The surface that this antibody Fv covers on HicA, the toxin of a clostridial toxin-antitoxin system, spans strands, the loop joining them and neighboring helices. It offers lysines and exposed backbone to the light chain (LC), and acidic and nonpolar side chains to the heavy chain (HC).

Target: MGYTFTWDDIEKICRKLGMKKQGKTAVWKGVGPDGIKRTCVIHAKHKGNIGSGLAQKIATRELGFSSVEEMYNFLKAI

Starting design: VH: QVQLQQSGAELVKPGASVKLSCKASGYTLTTPPFYWVKQRPGQGLEWIGEIRRRDGTKNFNEKFKSKATLTVDKSSSTAYMQLSSLTSEDSAVYYCTRFASFEYWGQGTLVTVSA VL: DIQMTQSPASLSVSVGETVTITCRASENIDDFLAWYQQKQGKSPQLLVYADDILADGVPSRFSGSGSGTQYSLKINSLQSEDFGSYYCQHFERTPRTFGGGTKLEIK

Here is the predicted structure of the unmutated complex.
């Protein structure tokens, strides 16, 4: 099942989670929904949809959602 | 509507145990840990511990590690805290909340330990 | 464990005044700090998350600031509904300890 995201979407998610951009870098830090400290790299200048494999990695490994679907539902509730 | 509904007030005798519940509803996220906070009358807030629903991982304030037992029922989205060997020091209001949803706290459960 | 030292313990002020409450952490907490308001008989309510992010619905007269080990909550132009107790909490690691609290009383 395809859930699609742009880098703008990932930035919105990180802002809603209370994560902060680290200076001039592409790095964002905060605490994920699982209560664990998280780091996410956002490539804000790249356009288009993020590949499904990368979206899965962002959702579960970088941000700490239980699934890409949970991340999508979180985005849509913003 | 997001809610954390806690079980009702308890009046118990020293040496007994009590099991408090906290049921989550209306959340878009299921991942956030449940965590518990103690507040004695006229006193501040004390963090007791947390339990992550996904894998059952627990973290405690060392002060409460032998006092509190945390469990979670995934199917009902309900977290439980059992307090054992009760003394008058355990008389307090106990709150539950969820880590990523600090905006929503349970209403609190009053536990009164009286001989 | 990280200890949170909150000051003052209590404060008596008039409506319209500006109040600053401080928390000092025993170690760097990298802005992983929240502020709560608790009115008598009620559950705590989030005011500020991650040092300086206002929770939804919190009036702009509240602001958080700080870094490292030193953090502050500022209330500009105090309103009568602002009296109550205020707590900081770090969430840098577990245990996620609270400060001792500040009781804000209206003079």

Every structure and binding outcome described here is computed rather than measured. Numbering is sequential along each chain; binder residues are marked HC or LC, and unmarked residues are the target's.

## Design 1

Lysine goes in place of LC Ile53, which rests against Gly18 and Lys20. For this variant, the interface is predicted to bind better, making it the running best. The lysine keeps the Gly18 contact but approaches the like-charged Arg15, so the contacts leave the gain unexplained.

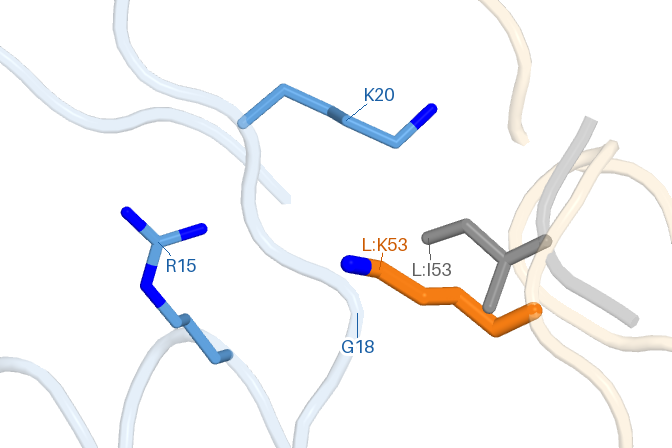
Lysine (orange) in place of LC Ile53 (gray), with target Arg15, Gly18 and Lys20 (blue). Throughout, dashed lines are the polar contacts of just the one model drawn; the description keeps to bonds found in a majority of the models.

## Design 2

This design has lysine in place of HC Arg52, which touches Ile36; tyrosine in place of LC Phe32, which covers Gly30, Val31 and Lys37; and serine in place of LC Asp52, which pairs with Lys20. The computed binding verdict is strongly unfavorable. The tyrosine keeps its contacts, but the other two positions largely disengage, and HC Arg54 loses its salt bridge to Asp34. These losses probably outweigh a new bridge from LC Asp51 to Lys20.

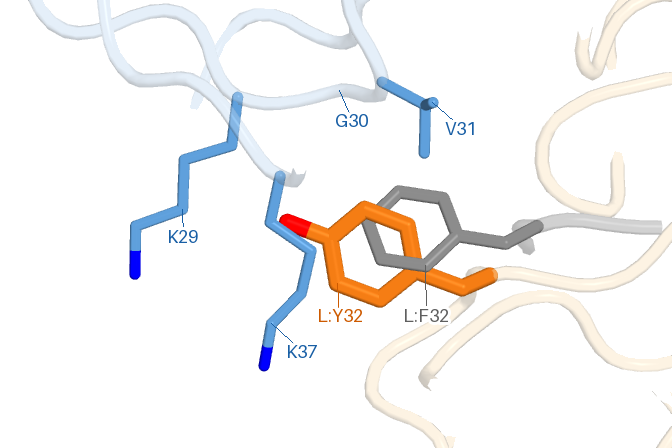
Tyrosine in place of LC Phe32, with Gly30, Val31 and Lys37.

## Design 3

Tyrosine in place of LC Phe32, over Gly30, Val31 and Lys37, now comes alone. It is predicted to leave the binder about as potent as the running best, and is not kept. The contacts persist, suggesting that either ring serves.

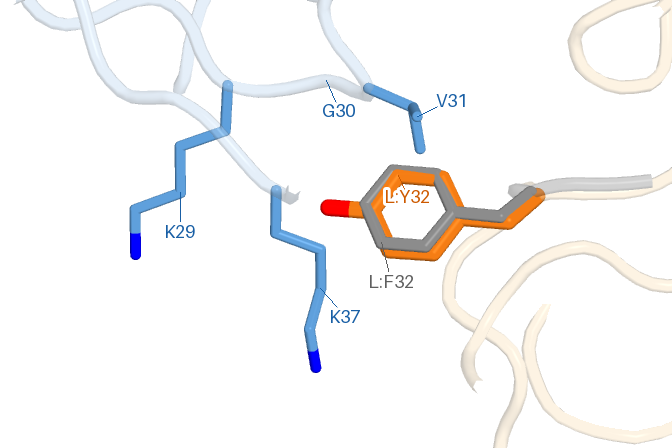
Tyrosine in place of LC Phe32, beside Lys29, Val31 and Lys37.

## Design 4

The same tyrosine returns with proline in place of HC Ser101, which has no lasting target contact. Binding is expected to increase, and both mutations are carried forward. The proline only grazes Lys16 and Leu17. Since the tyrosine alone is neutral, the proline likely makes the difference, perhaps by stiffening its loop.

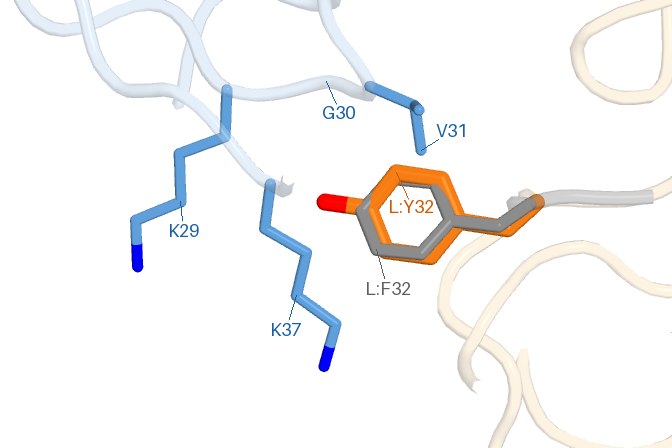
Tyrosine in place of LC Phe32, near Gly30, Val31 and Lys37.

## Design 5

Arginine goes in place of HC Phe99, which lies on Val31, and tryptophan in place of LC Tyr49, which touches Gly18 and hydrogen-bonds to the Lys16 backbone. The substitutions reduce predicted affinity. Both new residues reach Leu17, but apparently cannot make up for the lost Val31 packing and Lys16 bond.

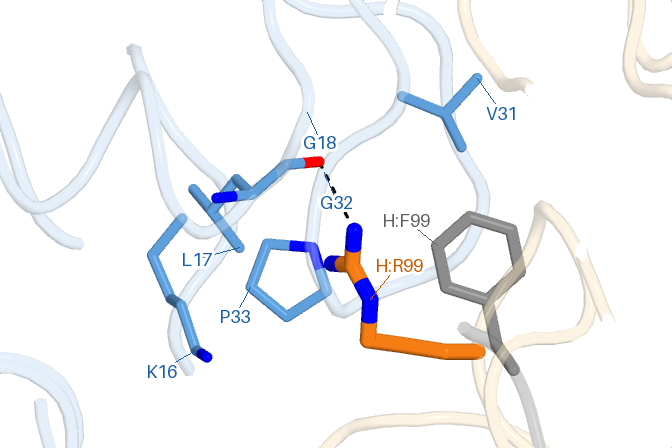
Arginine in place of HC Phe99, with Leu17 and Val31.

## Design 6

Tryptophan in place of LC Tyr49 now accompanies lysine in place of HC Thr31, which nestles against Pro33 and Asp34 and hydrogen-bonds to Ser66 and Glu70. This binder is predicted to fall far short of the running best. The lysine merely brushes Pro33 and is plausibly too long for this polar niche, though the tryptophan may contribute.

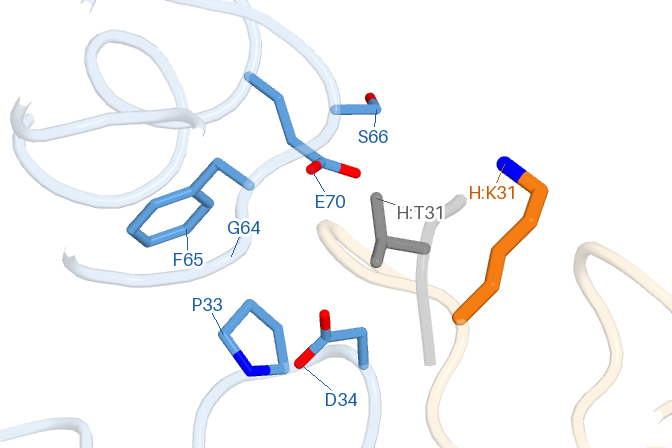
Lysine in place of HC Thr31, with Pro33, Ser66 and Glu70.

## Design 7

Leucine goes in place of the hydrogen-bonding HC Thr31, alanine in place of HC Pro33, which touches Asp34, and methionine in place of HC Phe102, which touches Phe74. The modelled interface binds much worse. Alanine retains its contact, but methionine leaves Phe74 and leucine makes none of threonine's hydrogen bonds; either loss could matter.

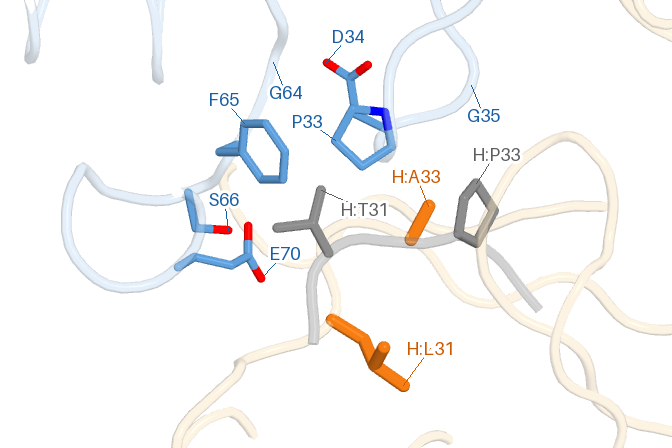
Leucine and alanine in place of HC Thr31 and HC Pro33, with Asp34 and Glu70.

## Design 8

Leucine stands in place of HC Pro32, lysine in place of HC Pro101 and isoleucine in place of LC Asp51. The originals only skim the target, around Pro33, Lys16 and Lys20 respectively. The predicted verdict is strongly unfavorable. Although the lysine bonds to the Lys16 backbone, HC Thr31 loses its bonds to Ser66. Removing two prolines may unsettle the loops.

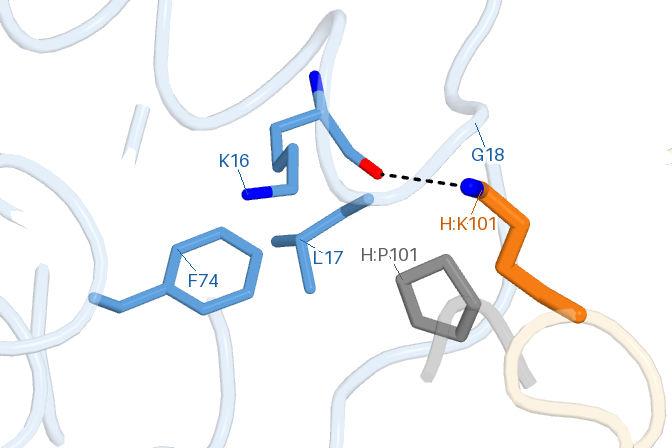
Lysine in place of HC Pro101, with Lys16, Leu17 and Gly18.

## Design 9

Serines go in place of HC Thr31, the partner of Ser66 and Glu70, and the lightly engaged HC Pro32, with alanine in place of LC Asp51 near Lys20. Predicted potency stays about equal, and the running best stands. HC Ser31 still bonds to both partners, suggesting that a small hydroxyl-bearing residue suffices.

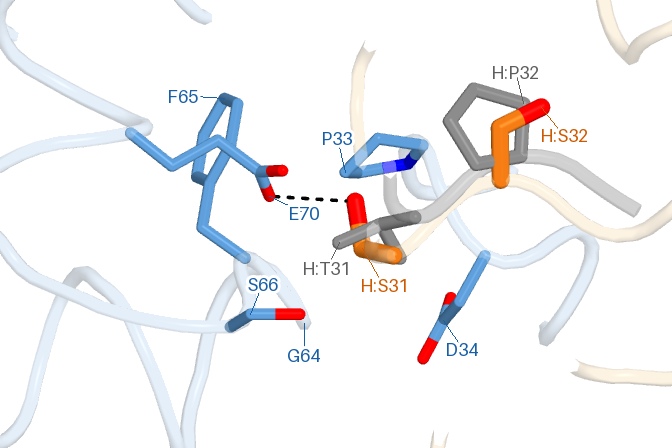
Serines in place of HC Thr31 and HC Pro32, with Ser66 and Glu70.

## Design 10

Aspartate goes in place of HC Thr31, beside Glu70, and asparagine in place of HC Arg54, which pairs with Asp34 and bonds to the Gly64 backbone. Binding is expected to decrease sharply. No reliable bound arrangement emerges, so contacts cannot be read. Adding negative charge and removing positive charge near two target carboxylates is a plausible cause.

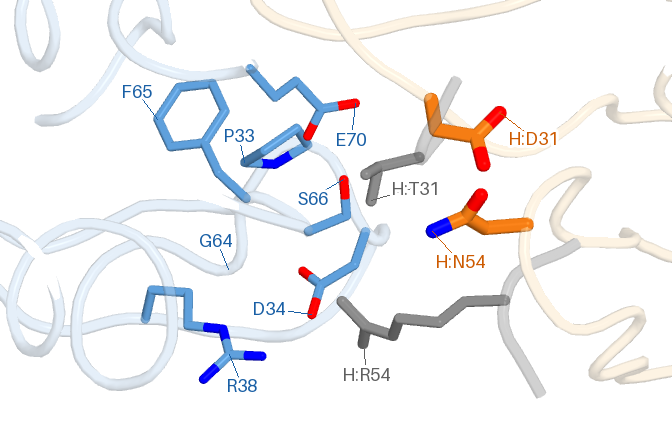
Aspartate and asparagine in place of HC Thr31 and HC Arg54, with Asp34 and Glu70.

## Design 11

Histidine goes in place of HC Leu29, which lies against Phe65, Glu70 and Phe74, and asparagine in place of LC Asp52, which pairs with Lys20. The substitutions are roughly neutral for computed affinity and are not kept. Histidine meets Glu70, Asn73 and Phe74, while asparagine hydrogen-bonds to Lys20, so each seems an adequate stand-in.

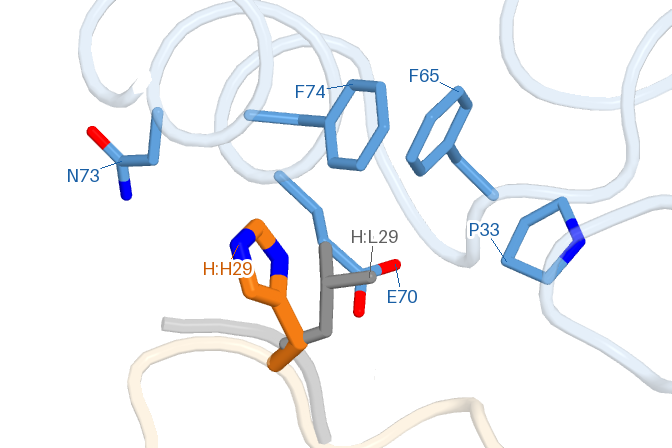
Histidine in place of HC Leu29, with Glu70, Asn73 and Phe74.

## Design 12

Tyrosine goes in place of LC Glu92, which holds Lys37 through a salt bridge and a backbone hydrogen bond. This binder is predicted to underperform the running best. The backbone bond survives, but packing replaces the bridge, and contacts elsewhere with Val31, Phe74 and Lys16 disappear. Lost charge, added bulk or both may be responsible.

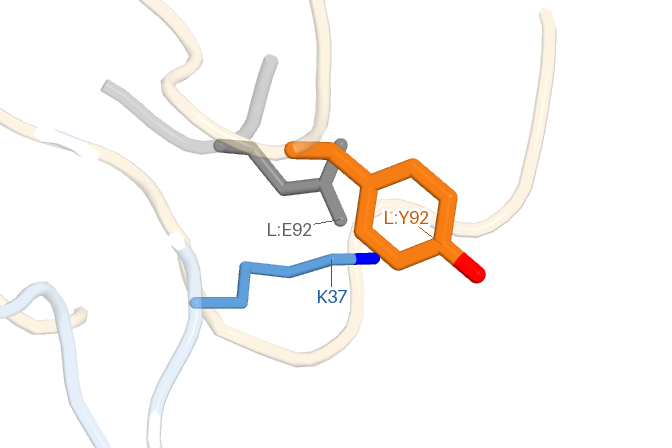
Tyrosine in place of LC Glu92, with Lys37.

## Design 13

Asparagine goes in place of HC Leu29, against Phe65, Glu70 and Phe74. The modelled interface binds about the same, and the running best stands. Asparagine scarcely reaches Glu70, but HC Thr31 picks up Phe65 and HC Pro101 picks up Phe74, perhaps compensating.

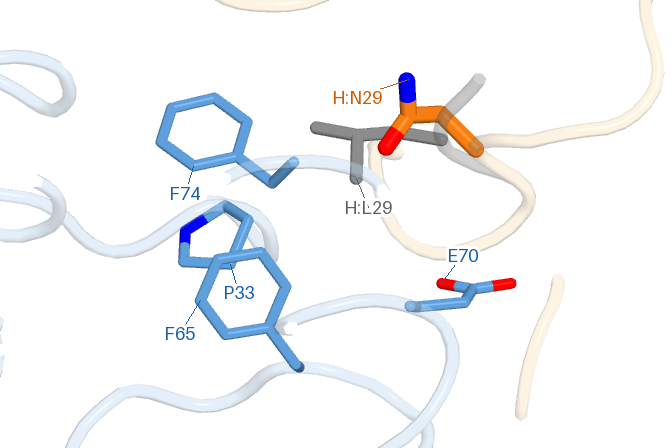
Asparagine in place of HC Leu29, with Phe65, Glu70 and Phe74.

## Design 14

Tyrosine stands in place of HC Phe102, which touches Phe74, and asparagine in place of LC Glu92, the partner of Lys37. The computed verdict is neutral, and neither is kept. Tyrosine adds packing against Leu17 and Pro33 while asparagine gives up the salt bridge. The effects may cancel, or both may be small.

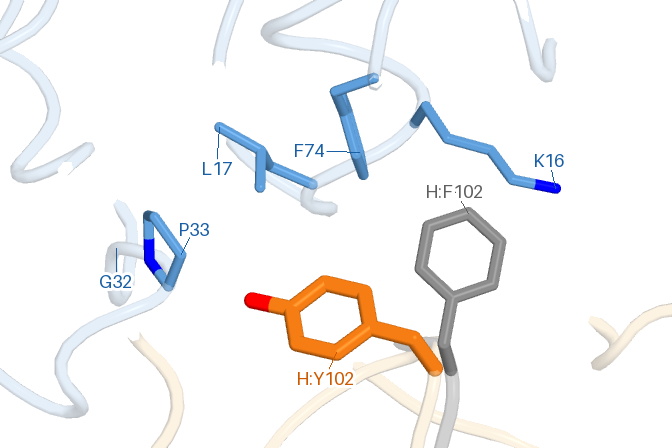
Tyrosine in place of HC Phe102, with Leu17, Pro33 and Phe74.

## Design 15

Lysine goes in place of HC Arg52, on Ile36, and tyrosine in place of LC Asp31, which pairs with Lys20. Together they are predicted to render the binder less potent. Tyrosine trades the bridge for packing, and lysine hardly reaches Ile36. As in design 2, HC Arg54 loses Asp34, hinting that HC Arg52 helps position it.

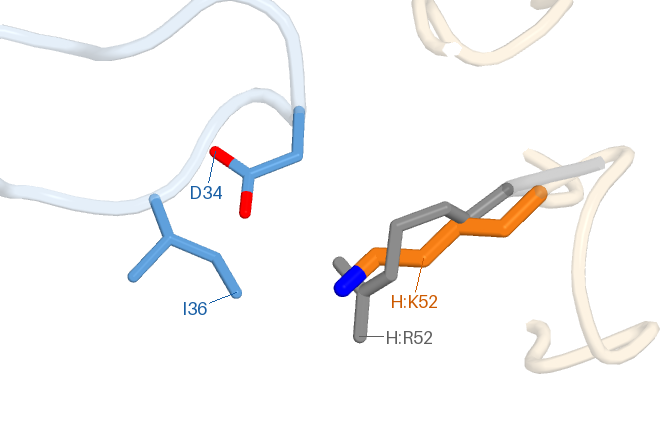
Lysine in place of HC Arg52, with Asp34 and Ile36.

## Design 16

Phenylalanine goes in place of HC Pro33, which rests on Asp34. Binding is expected to drop far below the running best. The ring still touches Asp34, but HC Thr31 loses its packing and its bond to the Ser66 backbone, probably because the added bulk displaces the loop.

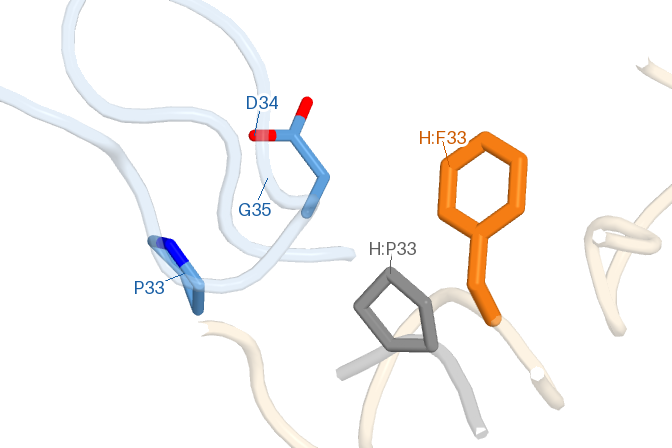
Phenylalanine in place of HC Pro33, with target Pro33, Asp34 and Gly35.

## Design 17

This design has serine in place of HC Thr31, bonded to Ser66 and Glu70; glycine in place of HC Glu103, which lacks a stable contact; and glutamine in place of LC Asp31, paired with Lys20. The substitutions enhance predicted affinity, and all join the running best. Serine keeps Glu70, HC Thr30 takes over Ser66 and HC Phe99 gains Pro33, although glutamine forfeits the bridge. The HC loops may settle better, but no single mutation can be credited.

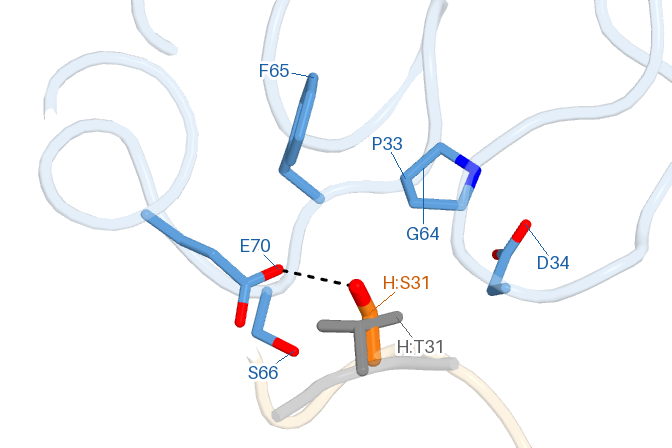
Serine in place of HC Thr31, with Asp34, Ser66 and Glu70.

## Design 18

Tyrosine goes in place of HC Phe99, which covers Val31, Pro33 and Gly35. This binder roughly matches the running best in the predictions and is not kept. Only the Val31 contact remains, suggesting that it is the ring's main contribution.

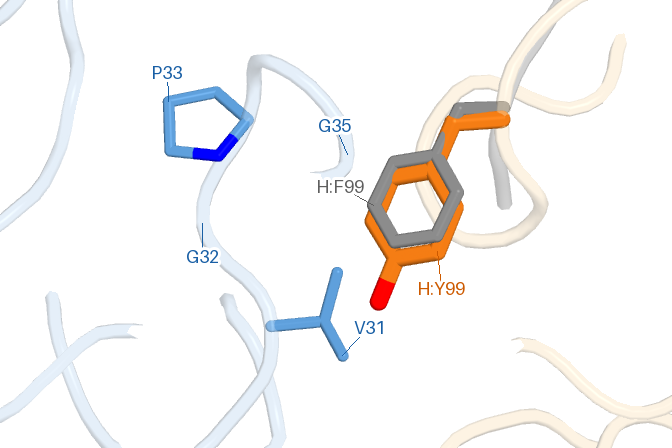
Tyrosine in place of HC Phe99, with Val31, Pro33 and Gly35.

## What the predictions favor

The overall best is design 17, predicted to bind far better than the start: VH: QVQLQQSGAELVKPGASVKLSCKASGYTLTSPPFYWVKQRPGQGLEWIGEIRRRDGTKNFNEKFKSKATLTVDKSSSTAYMQLSSLTSEDSAVYYCTRFAPFGYWGQGTLVTVSA VL: DIQMTQSPASLSVSVGETVTITCRASENIDQYLAWYQQKQGKSPQLLVYADDKLADGVPSRFSGSGSGTQYSLKINSLQSEDFGSYYCQHFERTPRTFGGGTKLEIK

It carries HC Ser31, HC Pro101, HC Gly103, LC Gln31, LC Tyr32 and LC Lys53, and its interface is modelled with confidence.

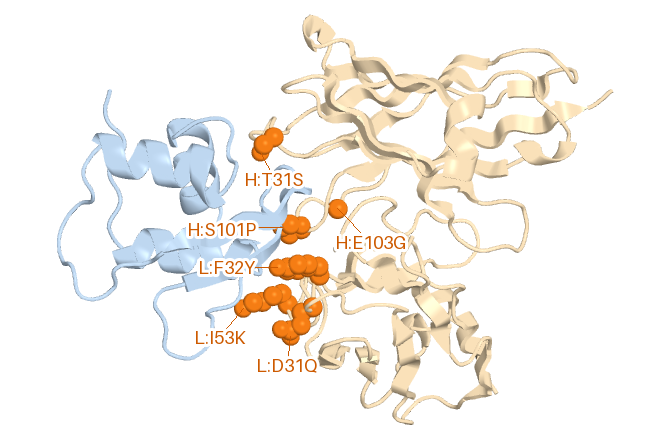
The final complex, with the target pale blue, the binder pale orange and mutated side chains as orange spheres.

On the target's acidic side, the predictions favor serine or threonine at HC 31 for hydrogen bonding to Glu70, a compact proline at HC 33, and arginines at HC 52 and HC 54 around Asp34. Aromatic rings suit HC 99 and LC 32 over Val31, and HC 102 against Phe74, with proline favored at HC 101. Acidic residues at LC 52, LC 56 and LC 92 meet Lys20, Lys16 and Lys37, although not every salt bridge appears essential, and HC 29 tolerates polar replacements.

The predictions disfavor aromatic bulk at HC 33 and LC 92. Judging only from combined mutations, they also argue against large or charged residues at HC 31, lysine at HC 52 and tryptophan at LC 49.